A nanobody against a bacterial stress responsive A/B barrel domain protein

The surface covered by this nanobody was a mostly helical stretch of a bacterial stress responsive A/B barrel domain protein, along with a short loop and part of a strand. All structures and outcomes here were computed, so treat them as plausible predictions that no experiment has checked.

Target sequence: MLKHIVMWRYKDGAEGKSPLEHAQWMKQNLEALVGVVPEILDLEYGIDQMSTPASYHGVLTVVVADAEALKRYANHPEHLKIVDYASRVTESRVVVDYTL

Starting nanobody: QVQLVETGGGLVQPGGSLRLSCAASGFTIENSYMGWARQVPGKGLEWVSYIYLMGVTKYQDSVKGRFTISRDNAKSTVYLQMNSLKPEDTAVYYCATRKYDFETDAASESWGQGTQVTVSS

Numbering runs sequentially along each chain, without an antibody scheme. On the target, the helices supplied charged residues (E68, K71, R72, D84), polar ones (N75, S87) and nonpolar ones (A74, P77, L80, V83), with H76 in the loop and R93 on the strand. Every mutation was made in the nanobody, on the best design so far, called the incumbent. The first incumbent could not be placed reliably on the target.

Trial 1. L53M in CDR2 with F102Y in CDR3 ranked worse than the start. These mutations introduced a flexible side chain and a hydroxyl, but neither design had a trustworthy position, so contacts could not tell us why.

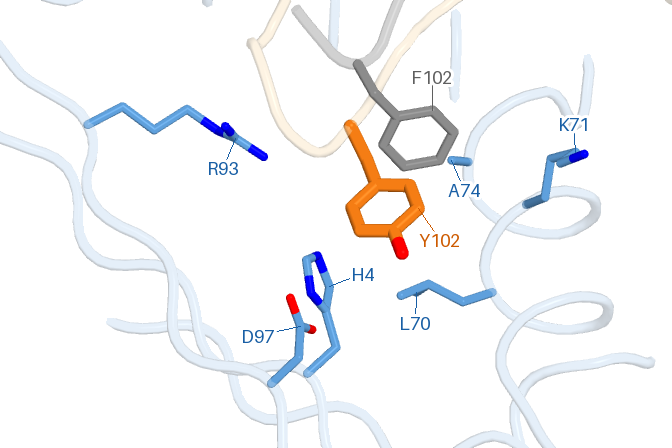
F102Y near target K71, A74 and R93, with the old side chain gray, the new one orange and target residues blue. The close-ups each come from a single predicted structure, whose polar contacts are dashed; some don't hold up in repeat predictions, and the text doesn't count them.

Trial 2. With N31Q in CDR1 and R98E and F102E in CDR3, predicted affinity fell. CDR3 became considerably more acidic, though with the placement still uncertain we cannot tie the loss to any interaction.

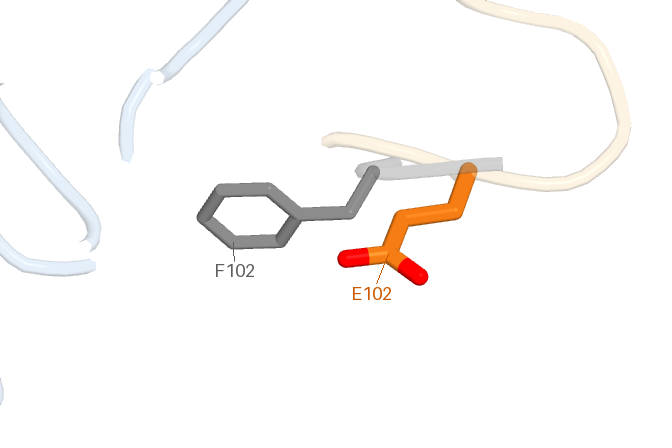
F102E, with the old binder laid onto the new pose and no target residue close enough to draw.

Trial 3. K99T, Y100K and F102L together ranked worse. They removed two aromatic rings from CDR3 and shifted a positive charge along it. Again there was no dependable interface to interpret, and the start remained the incumbent.

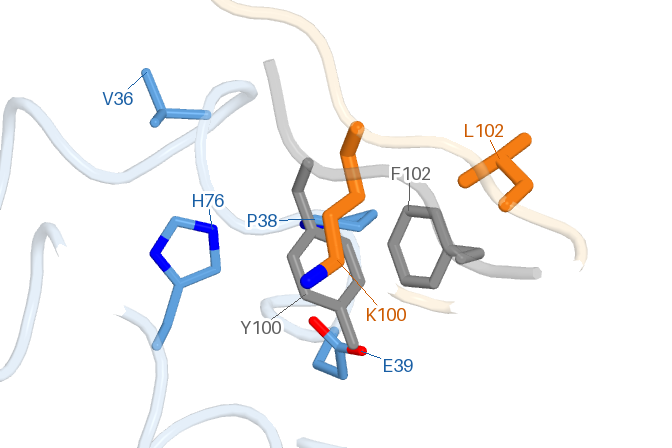
Y100K and F102L with target V36, P38, E39 and H76, the old binder laid onto the new pose.

Trial 4. K99M and A106Q were predicted to strengthen binding, and both were carried forward. Now the model settled on a placement, with M99 grazing target N75 and Q106 brushing V83 and S87. An uncharged methionine may have been easier to bury than lysine, but this trial could not separate the two mutations.

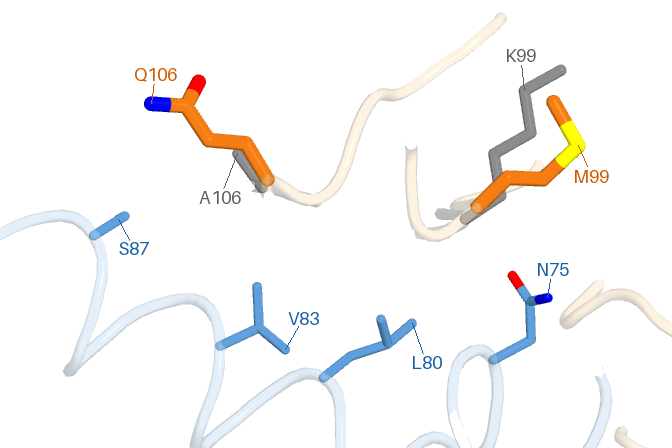
A106Q and K99M with target N75, L80, V83 and S87.

Trial 5. Predicted affinity fell sharply with M99H, Y100Q and D105R, and the placement became unreliable. In the incumbent, Y100 had rested against target A74, L80 and V83 and hydrogen-bonded to R93, while D105 formed a salt bridge with R93. Losing the ring and setting arginine opposite arginine were both plausible costs.

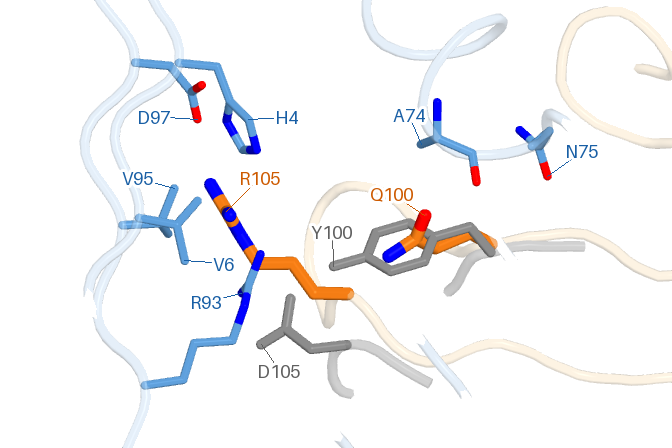
Y100Q and D105R near target A74, N75 and R93, the variant laid onto the earlier pose.

Trial 6. N31Y, D105V and A107W ranked far worse. N31 had lain lightly against target E68, R72 and N75, and A107 against L80, V83 and D84. Large rings may have crowded those spots, and valine could not replace the salt bridge to R93. No convincing arrangement survived.

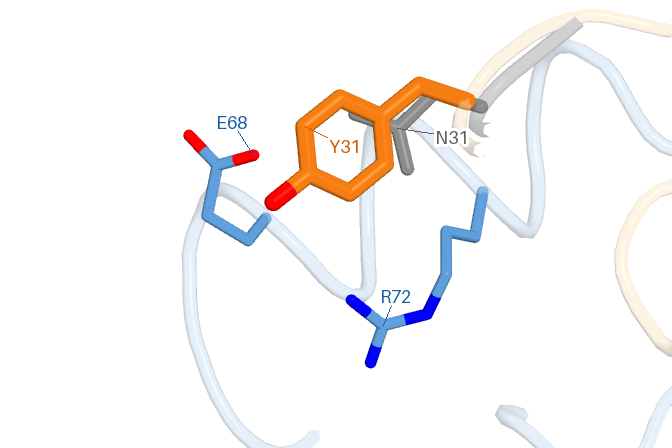
N31Y with target E68 and R72, the variant laid onto the earlier pose.

Trial 7. The combination Y33F, Y52R and Y100L was predicted to weaken binding greatly, leaving the placement uncertain. Both Y33 and Y52 had leaned on target P77, and Y52 had also hydrogen-bonded to the backbone of R72. Perhaps a positive charge was unwelcome near R72, or leucine filled the space of Y100 poorly.

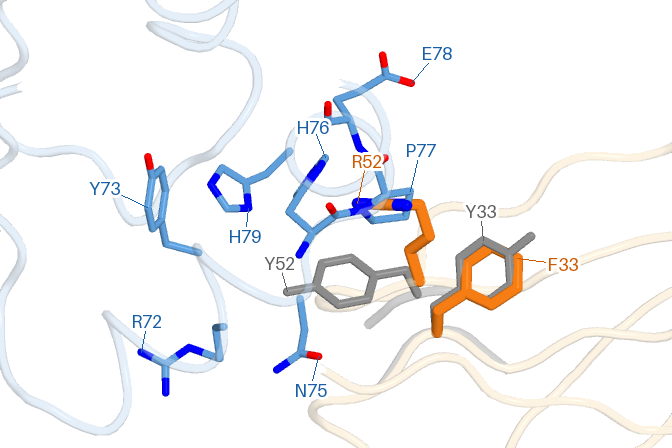
Y52R and Y33F near target R72, H76 and P77, the variant laid onto the earlier pose.

Trial 8. With L53M, K58E and Y100F, predicted affinity rose sharply, giving a new incumbent. Where L53 had only skimmed target E39 and R72, M53 lay against R72 and H76. F100 kept A74, V83 and the backbone hydrogen bond to N75, but gave up L80 and the bond to R93. Position 58 made no lasting contact either way. Elsewhere, nanobody N31 gained a hydrogen bond to R72 and R98 settled against L80, while Y50 left P77 and Y52 let go of R72 and H76. A better overall seating may explain the gain, which we cannot assign to one mutation.

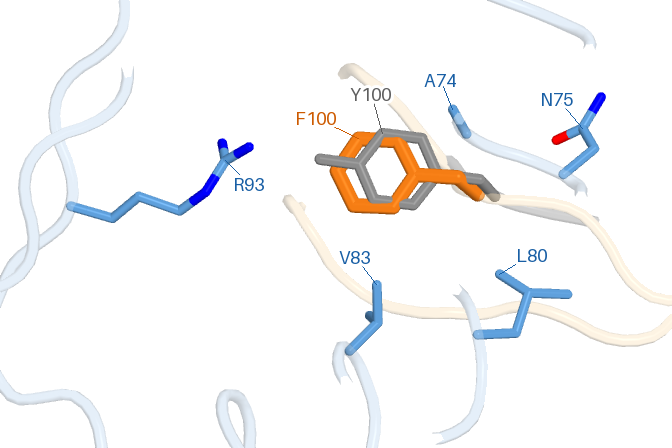
Y100F with target A74, N75, L80, V83 and R93.

Trial 9. M99K alone ranked far worse. Methionine had by now nestled against target N75, and restoring lysine cost the design its reliable placement. The two side chains are similar in length, so the likely problem was burying a charge. That suggests K99M had contributed to the gain in trial 4.

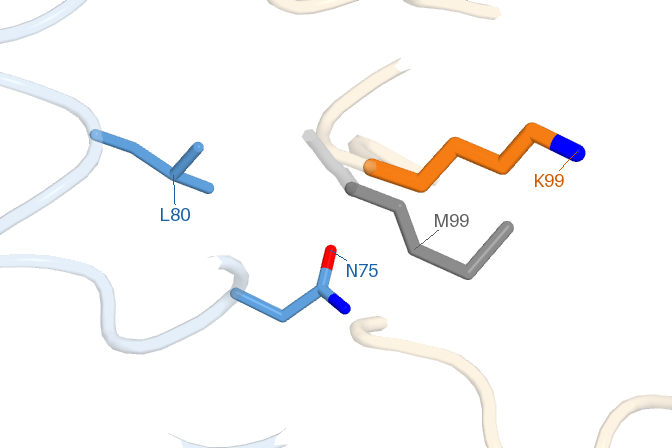
M99K with target N75 and L80.

Trial 10. S32E, F100Y and D105T brought a large fall in predicted affinity, and the model could no longer position the nanobody. S32 had hydrogen-bonded to target N75, where glutamate may have been too long, and threonine lacked the charge to pair with R93. Tyrosine at 100 had been accommodated earlier, so it was a less obvious suspect.

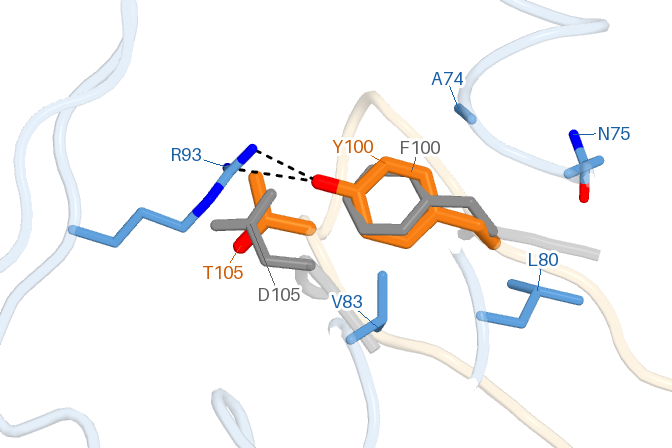
F100Y and D105T with target A74, N75, L80, V83 and R93.

Trial 11. By itself, R98N was predicted to weaken binding substantially. Arginine had done two jobs, lying along target L80 and forming a salt bridge with D84. Short, neutral asparagine probably could do neither, and the placement became doubtful.

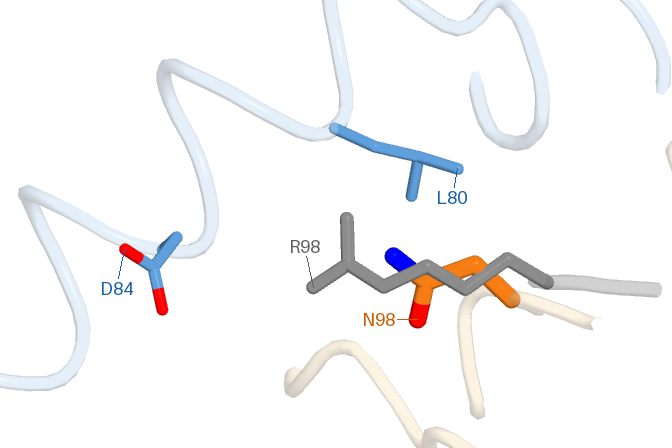
R98N with target L80 and D84.

Trial 12. Y33V ranked better and joined the incumbent. Valine sat against target P77, just as tyrosine had. A compact hydrophobic group may have suited the proline ring with less crowding, but the unchanged contact did not itself explain the gain.

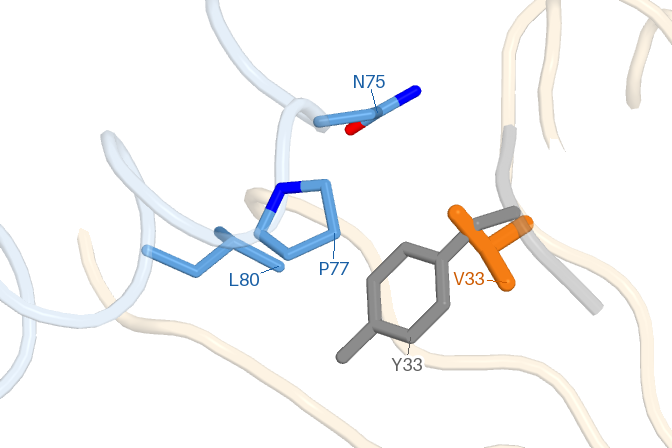
Y33V with target N75, P77 and L80.

Trial 13. Predicted affinity dropped steeply after Y52F, F102D and D105K, with no credible placement remaining. Y52 had touched target P77, and F102 had covered A74. Removing a hydroxyl was the mildest change; putting a charge against alanine and turning the partner of R93 positive looked more disruptive.

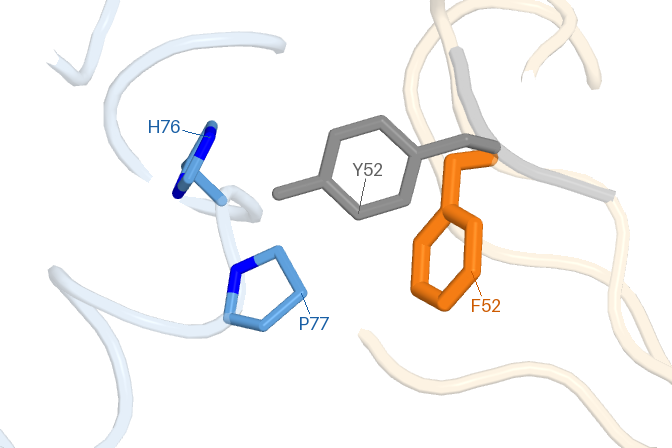
Y52F with target H76 and P77, the variant laid onto the earlier pose.

Trial 14. Y52N, R98L and D105H ranked far worse. They removed the ring beside target P77 and the charges paired with D84 and R93, and the interface became uncertain. Given trial 11, losing R98 might have been enough.

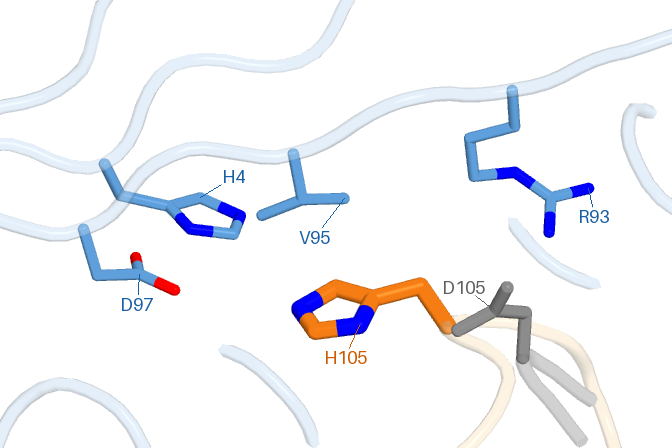
D105H with target H4, R93, V95 and D97.

Trial 15. For A107N, the fall in predicted affinity was large. Yet asparagine turned a glancing contact into a close one with target L80 and V83, hydrogen-bonding to D84 and the backbone of L80, while nanobody F102 reached L70. Look across the interface, though: nanobody N31 lost its hydrogen bonds to E68 and R72 and its close fit against R72. The larger side chain may have shifted the whole binder, buying local contacts at a greater cost elsewhere.

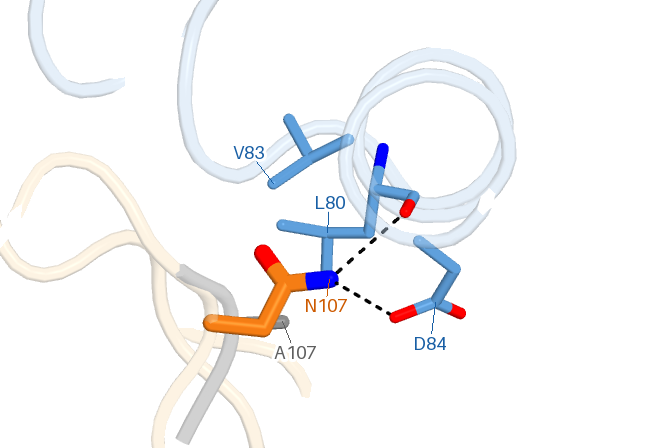
A107N with target L80, V83 and D84.

Trial 16. S32D, F100I and D105E were predicted to weaken binding markedly, and the placement lost its certainty. Aspartate put a charge where S32 had met target N75, and isoleucine replaced the flat ring over A74 and V83. Glutamate preserved the charge facing R93 but lengthened its reach. Any of these could have spoiled the fit.

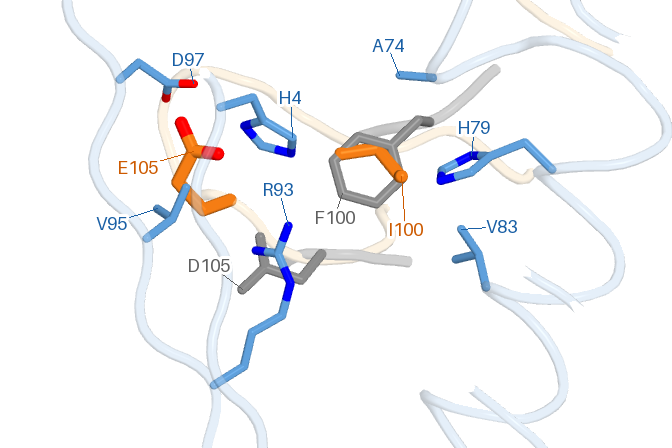
F100I and D105E with target A74, V83 and R93 among the surrounding residues.

Trial 17. E30P ranked worse. Glutamate had only brushed target R72, and proline made no persistent contact. Nanobody Y50 regained P77, and Y52 engaged N75 and the backbone of R72, but N31 again lost its hold on E68 and R72. Proline's constrained backbone may have displaced its neighbor.

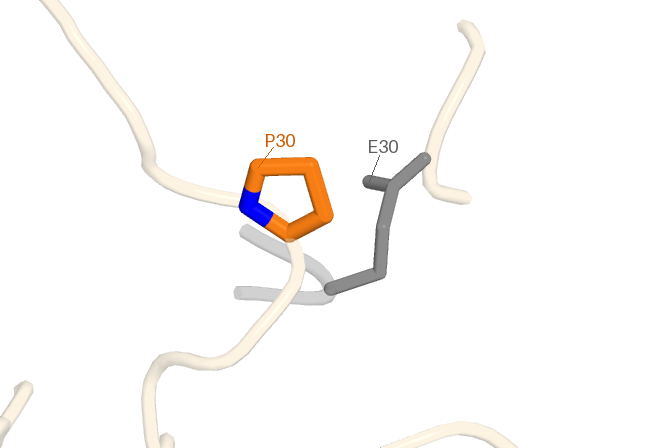
E30P, with the old binder laid onto the new pose and no target residue close enough to draw.

Trial 18. With N31E and S32H, predicted affinity fell a long way. E31 still lay against target K71 and R72 and kept the backbone bond to N75, but the hydrogen bonds to E68 and R72 were gone. An amide can both donate and accept, whereas glutamate would likely repel E68. H32 met N75 as serine had, and its bulk may explain why nanobody M99 lost that contact.

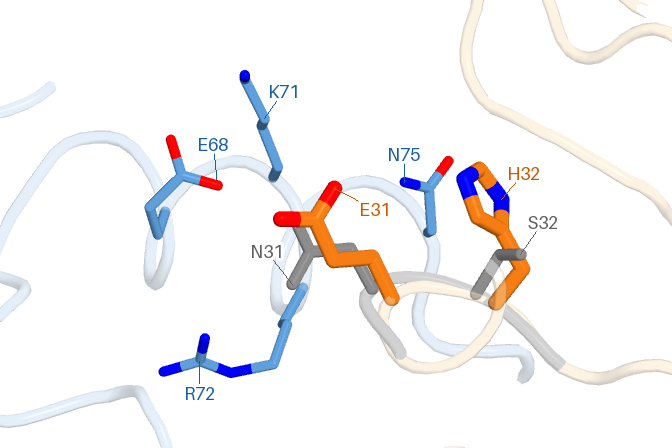
N31E and S32H with target E68, K71, R72 and N75.

The best design overall came from trial 12 and carried Y33V, L53M, K58E, K99M, Y100F and A106Q. It ranked far better than the start, with a confidently predicted interface.

Final nanobody: QVQLVETGGGLVQPGGSLRLSCAASGFTIENSVMGWARQVPGKGLEWVSYIYMMGVTEYQDSVKGRFTISRDNAKSTVYLQMNSLKPEDTAVYYCATRMFDFETDQASESWGQGTQVTVSS

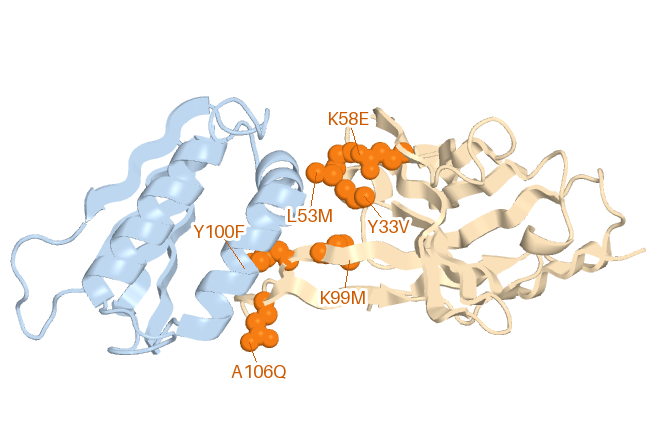
The whole final complex, target pale blue and binder pale orange, with side chains that differ from the start as orange spheres.

So what did this target want? The predictions favored nonpolar contacts flanked by complementary charges. Single mutations gave the clearest support to the binder's uncharged M99 against target N75, its long, positive R98 across L80 to D84, and its compact V33 against P77. Less direct evidence favored an amide at binder position 31 for E68 and R72, and aspartate at 105 for R93, although those positions were only changed alongside others. The same caution applied to the binder's small S32 beside N75, Y52 on P77, M53 against R72 and H76, and the aromatic F100 and F102 over A74, with F100 also reaching V83.

The predictions argued against lysine at binder position 99, proline at 30, enlarging A107, and giving up either salt bridge. New contacts did not pay off when they came with a loss of N31's hold on the target.